Interviewer: The target is a DUF2622 domain-containing protein from Pseudomonadota: MANFTVRVELHNASSNDYENLHERMEAADFSRTITTTSGEVYHLPNAEYSYSGNKTIEYVRDLARDTAKRVKPNPAILVTKSDGTRRWSGLDED

The starting binder is a nanobody: DVQLQESGGGLVQAGGSLRLSCAASGSLFSFEAVGWWRQAPGKEREFVARILPDGNTRLADSVKGRFTISIDSAENTLALQMNRLKPEDTAVYYCFAINDNTYWGQGTQVTVSS

Backbone model:
Amino acid sequence: MANFTVRVELHNASSNDYENLHERMEAADFSRTITTTSGEVYHLPNAEYSYSGNKTIEYVRDLARDTAKRVKPNPAILVTKSDGTRRWSGLDED
Amino acid sequence: DVQLQESGGGLVQAGGSLRLSCAASGSLFSFEAVGWWRQAPGKEREFVARILPDGNTRLADSVKGRFTISIDSAENTLALQMNRLKPEDTAVYYCFAINDNTYWGQGTQVTVSS
């Protein structure tokens, strides 16, 4: 089980487009939240997502791209595979 | 045009259960995903659960172990079984469905009293 952080930028997009993005990404297993090992849940920054699964980084990138392009063409996608740790500051607790 | 209509909301005491239903004007299996979101007063809508045509489900971490999502194929209805309800589950619950477009129901109020 690996964790991925996914950042999406839509071009020429409205706030409604980003709401549509969030809906589609959640349906495709990209969560807007991160859960600690102790069970605490935090909201990721806008247009960042967490994906957990036994998948290649290329699979996760392609899924994110294919999902986001349903909202706007040519989305910018960055996927980072966690080495087992992530750290944050200033996130809202769920 | 796709129409979604929720039912089953209401007032329930903490620890209780409710079952929400969503009826669709077209086959639920024709969508890429169907599910539930909720919105509490003063908060953004938040994801609750979704189910795929192959039966694969995903629930938000905040409701795992308490909520179950299912499709009744004979009735063409989407259901959300909510057990061990907490006051923080109080929200308007929306049925949603996704294909090339995103479709929403009108919402049903769930209120959990202490």
């Amino acid at each position: 089980m690996a964790n991925f952080t996914v950042r999406v930028e839509l071009h020429n997009a409205s706030s409604n487009d980003y709401e549509n993005l969030h809906e589609r990404m959640e349906a495709a297993d990209f969560s807007r939240t991160i859960t600690t090992t102790s069970g605490e849940v935090y909201h990721l920054p806008n247009a960042e997502y967490s994906y957990s699964g036994n998948k290649t980084i290329e699979y996760v990138r392609d899924l994110a791209r294919d999902t986001a392009k349903r909202v706007k063409p040519n989305p910018a996608i960055l996927v980072t595979k966690s080495d087992g740790t992530r750290r944050w500051s200033g996130l809202d607790e769920d | 045009d796709v129409q979604l209509q929720e039912s089953g909301g209401g007032l329930v005491q903490a620890g209780g259960s409710l079952r929400l239903s969503c009826a669709a004007s077209g086959s639920l299996f024709s969508f890429e995903a169907v599910g539930w979101w909720r919105q509490a007063p003063g908060k953004e809508r938040e994801f609750v659960a979704r189910i795929l045509p192959d039966g694969n489900t995903r629930l938000a971490d905040s409701v795992k172990g308490r909520f179950t999502i299912s499709i009744d194929s004979a009735e063409n209805t989407l259901a959300l079984q909510m057990n061990r309800l907490k006051p923080e589950d109080t929200a308007v619950y929306y049925c949603f469905a996704i294909n090339d477009n995103t479709y929403w129901g009108q919402g049903t109020q769930v209120t959990v009293s202490s």

Where do they meet?

Designer: The site centres on the target's helical residues Glu23, Arg24, Glu26 and Ala27, the following loop, and Arg70. The binder uses its CDR loops and framework, numbered sequentially rather than by an antibody scheme. All structures and binding changes here are computed, not measured.

Interviewer: Does the binder's R58K variant bind more tightly than the starting design?

Designer: Yes, it is predicted to. In CDR2, Arg58 forms a salt bridge and a backbone hydrogen bond with target Glu26, and rests against Asp29. Lysine gives up that packing, keeps the Glu26 bonds and adds hydrogen bonds to the Ala28 and Phe30 backbone, suggesting that its compact charged tip fits this loop better. Binder Phe96 also gains contact with target Ala27. This becomes the parent sequence.

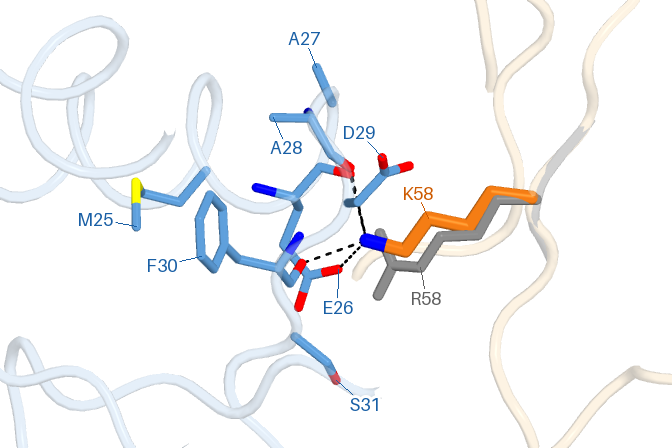
R58K beside target Glu26, Ala28 and Phe30, with the old side chain gray, the new one orange and target residues blue. Here and below, any dashes link polar atoms that lie close in one sampled model; a bond that most other predictions lack is treated as absent in the text.

Interviewer: If the parent sequence carried N101G, would binding get stronger?

Designer: No, it is expected to weaken. Either residue at this CDR3 position only grazes target Arg24. Elsewhere, binder Arg45 and Phe96 lose contacts while Glu32 and Thr102 gain them, so glycine may loosen the loop.

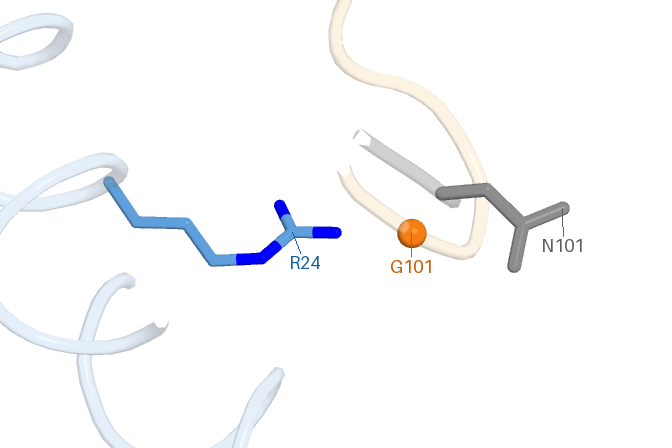
N101G near target Arg24.

Interviewer: Might N101P be expected to bind more poorly?

Designer: Yes, much poorer binding is expected. No reliable pose emerges. Since Asn101 hardly meets the target, proline's constrained backbone may be distorting CDR3.

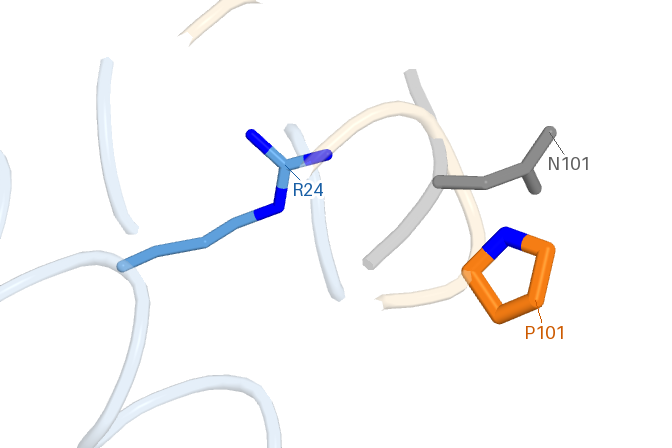
N101P near target Arg24.

Interviewer: Pick the word for binding with E32R: stronger or weaker?

Designer: Weaker, by a large predicted margin. Glu32 in CDR1 forms a salt bridge with target Arg70. The variant cannot be placed with confidence, but reversing the charge plausibly turns attraction into repulsion.

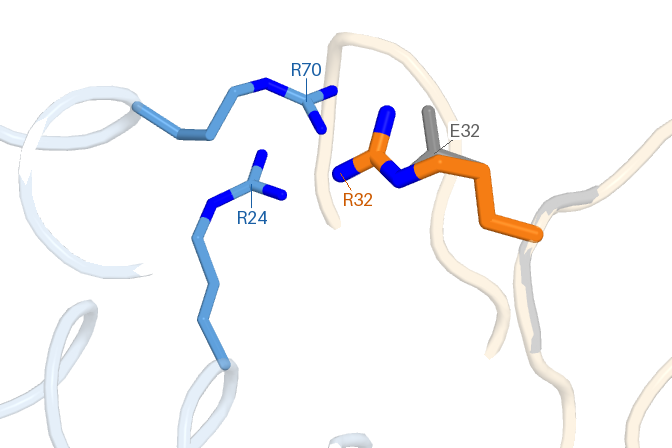
E32R laid onto the parent pose, with target Arg24 and Arg70.

Interviewer: What would you expect E32Q to do to binding, if anything?

Designer: Probably weaken it greatly, the prediction says. Glutamine has glutamate's shape without its charge, and merely brushes target Arg24 and Arg70. The salt bridge goes, as do the bonds from binder Arg45 to target Glu23 and binder Asn99 to target Arg70. The charge appears to matter.

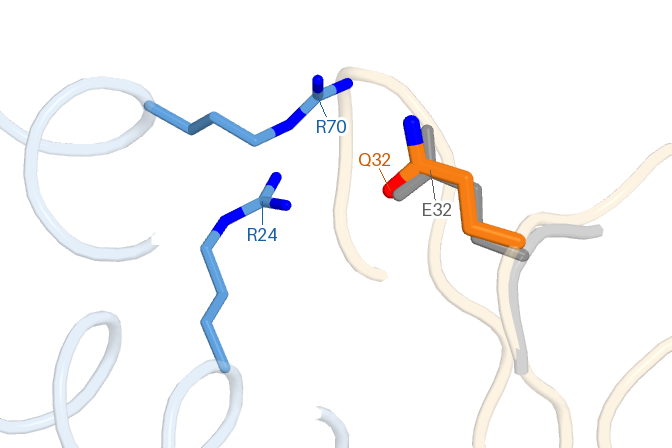
E32Q with target Arg24 and Arg70.

Interviewer: Does D100W bind more tightly than the parent sequence?

Designer: No, modelled binding is weaker. Tryptophan keeps this CDR3 position's backbone hydrogen bond to target Arg24, but trades the salt bridge with Arg70 for packing, apparently a poor exchange. Binder Phe96 also loses its contact.

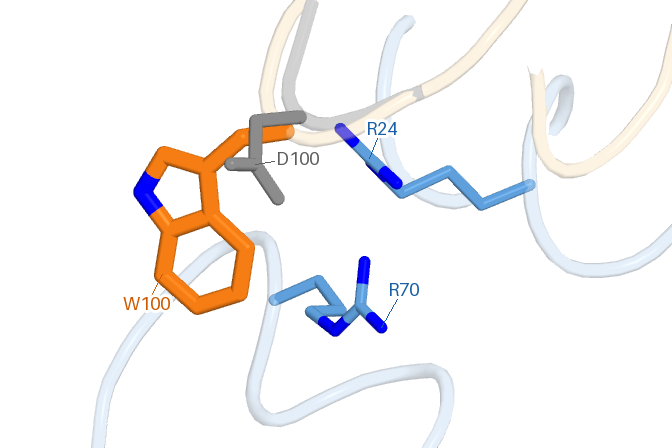
D100W with target Arg24 and Arg70.

Interviewer: If the binder carried K58N, would it hold on more strongly?

Designer: No, predicted binding falls sharply, and the pose is uncertain. Asparagine is short and neutral, so it probably cannot match lysine's reach to the target loop's backbone or its pairing with Glu26.

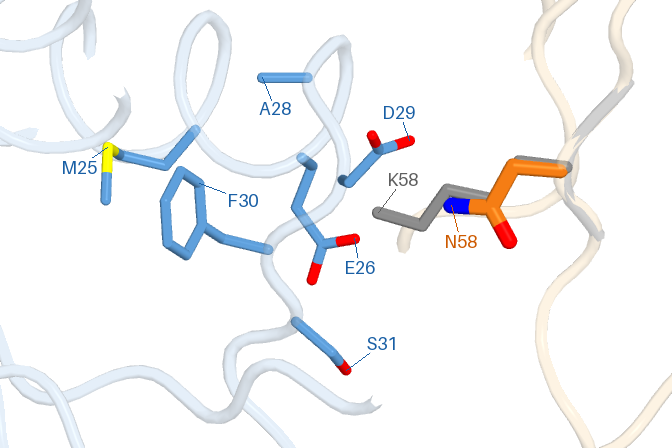
K58N laid onto the parent pose, with target Glu26, Ala28 and Phe30.

Interviewer: Might R50W bind more poorly?

Designer: Yes, far poorer binding is expected. Arg50 in CDR2 lies against target Ala27, hydrogen-bonds to its backbone and pairs with Asp29. The variant has no dependable pose; a rigid, uncharged ring presumably cannot do all those jobs.

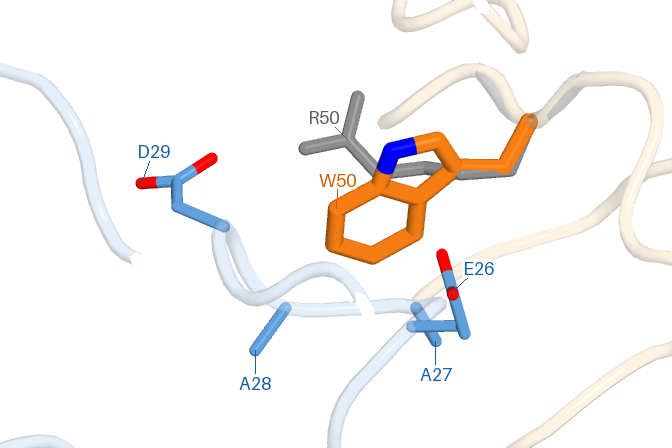
R50W laid onto the parent pose, with target Ala27 and Asp29.

Interviewer: Stronger or weaker for I98T?

Designer: Much weaker, as computed. Ile98 in CDR3 leans on target Arg24. Threonine is smaller and more polar, and may give too little nonpolar surface, though there is no trustworthy pose to confirm that.

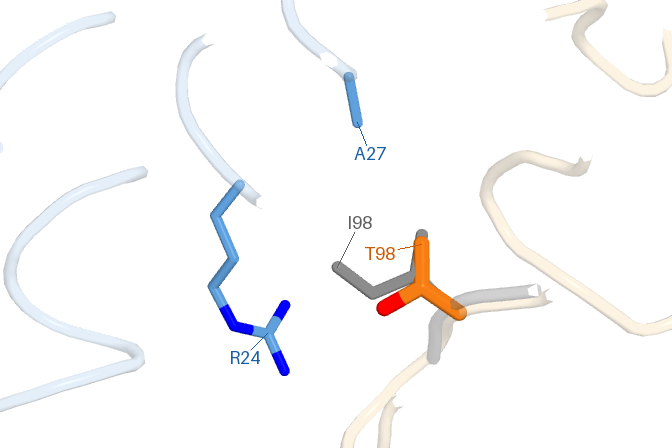
I98T laid onto the parent pose, with target Arg24 and Ala27.

Interviewer: What do you expect from E32M?

Designer: I expect a large loss of binding. Methionine lies against target Arg70 but cannot form the salt bridge. Hydrogen bonds from binder Lys58 to target Ala28 and binder Asn99 to target Arg70 also disappear. As with arginine and glutamine, the missing negative charge is the likely cause.

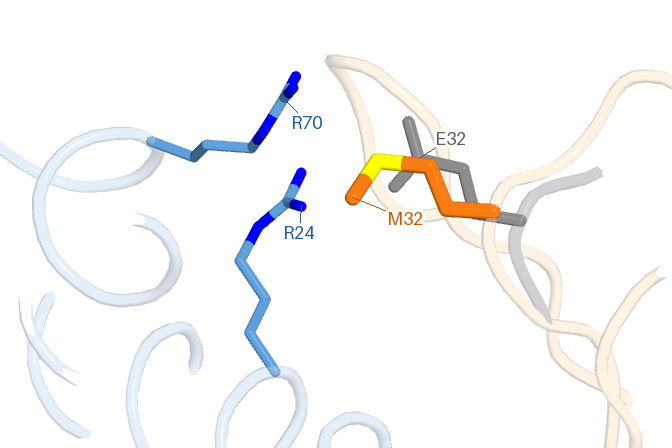
E32M with target Arg24 and Arg70.

Interviewer: Does I98W bind more tightly than the parent sequence?

Designer: No, predicted binding is far weaker. Where isoleucine sits against target Arg24, tryptophan yields no convincing arrangement. Taken with threonine, this suggests a need for a particular shape, beyond simple hydrophobicity.

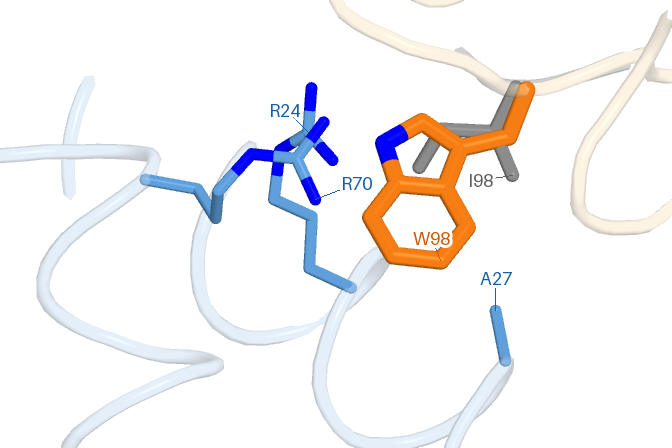
I98W laid onto the parent pose, with target Arg24, Ala27 and Arg70.

Interviewer: With N99Y, would binding get stronger?

Designer: No, it is predicted to weaken instead. The backbone of Asn99 in CDR3 hydrogen-bonds to target Arg24 and Arg70, and tyrosine keeps only the Arg24 bond. Salt bridges from binder Glu44 to target Arg32 and binder Asp100 to target Arg70 also go. New contacts from binder Glu32 and Thr102 apparently do not compensate.

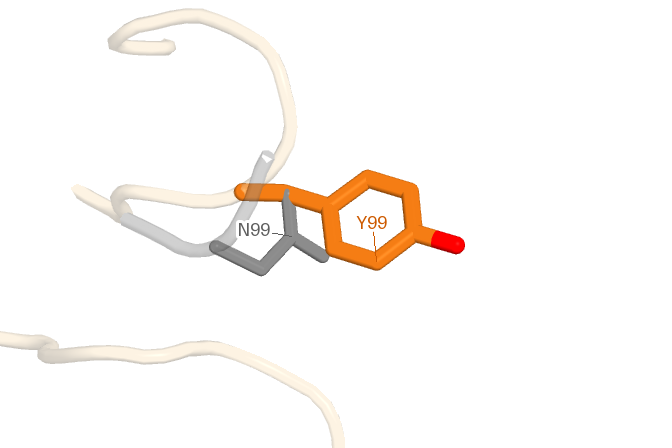
N99Y, with no target residue close enough to draw.

Interviewer: Might N99E bind more poorly?

Designer: Yes, poorer binding is expected. Again the backbone bond to target Arg24 stays and the one to Arg70 goes. Binder Glu32 gains a salt bridge with target Arg24, while binder Phe96 loses its contact. Since this position binds through its backbone, both replacements may act by shifting the loop.

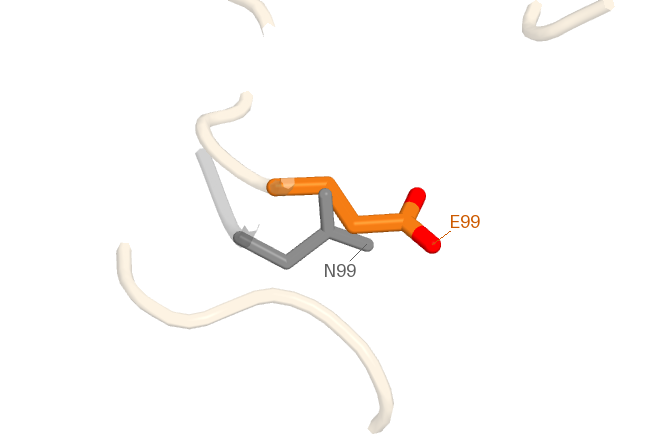
N99E, with no target residue near enough to show.

Interviewer: Which word fits A33V: stronger or weaker?

Designer: Weaker, and greatly so in the prediction. Ala33 in CDR1 only skims target Ala27, and valine leaves the pose unresolved. There may be no room for a branched side chain.

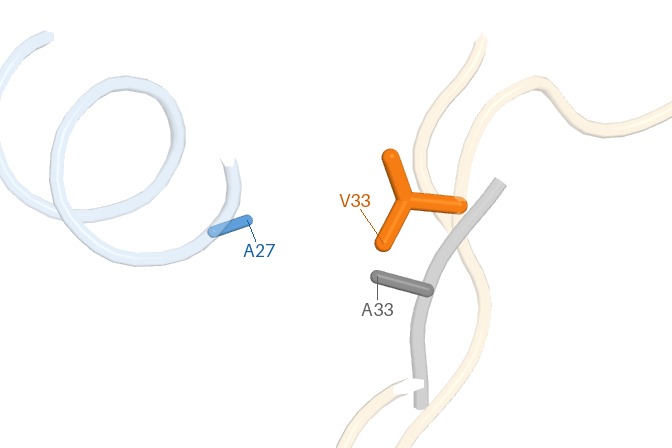
A33V near target Ala27.

Interviewer: What would F96A do to binding, if anything?

Designer: Probably strengthen it, going by the prediction. Phe96 in CDR3 touches target Ala27, whereas alanine makes no lasting contact. Binder Ser62 gains a hydrogen bond to target Asp94, but binder Trp37, Ile98 and Asn99 lose interactions with target Glu26, Arg24 and Arg70 respectively. These contacts do not readily explain the gain; removing the ring may let the binder settle differently. F96A joins R58K in the parent sequence.

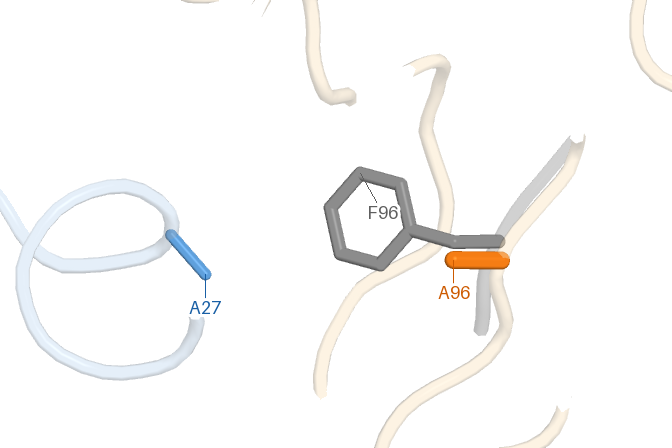
F96A near target Ala27.

Interviewer: Does I98V bind more tightly than this new parent sequence?

Designer: No, computed binding is far weaker. Ile98 now only brushes target Glu23, Arg24 and Ala27. Valine brushes just the latter two, and binder Ser62 loses its bond to target Asp94. Such modest changes do not fully explain so large a drop.

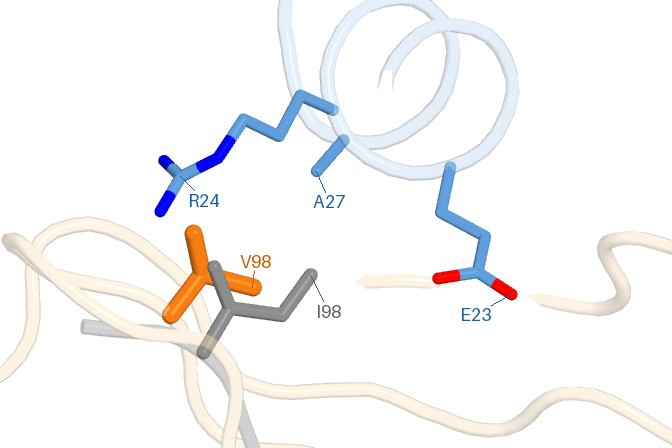
I98V with target Glu23, Arg24 and Ala27.

Interviewer: Which design comes out best overall?

Designer: R58K/F96A, which is predicted to bind far better than the start, with moderate confidence in its modelled interface: DVQLQESGGGLVQAGGSLRLSCAASGSLFSFEAVGWWRQAPGKEREFVARILPDGNTKLADSVKGRFTISIDSAENTLALQMNRLKPEDTAVYYCAAINDNTYWGQGTQVTVSS

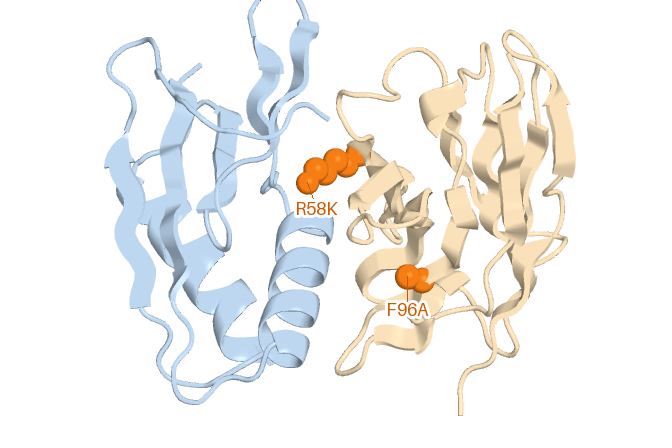
The final complex, with the target pale blue, the binder pale orange and the R58K/F96A side chains as orange spheres.

Interviewer: So what does this target want from a binder?

Designer: The predictions favor matched charges and hydrogen bonds to exposed backbone. On the binder, that means lysine at 58 for target Glu26 and the following loop, arginine at 50 for target Ala27 and Asp29, and acidic residues at 32 and 100 for target Arg70. The framework supports these, with Trp37, Arg45 and Trp104 against target Glu23, Phe47 against target Glu26 and Glu44 paired with target Arg32, though no replacement tests those positions.

They also favor small alanines at binder positions 33 and 96, isoleucine at 98, and asparagines at 99 and 101. They argue against trading salt bridges for neutral packing, resizing residue 98, or putting glycine or proline at 101, where even a residue that scarcely touches the target seems to matter.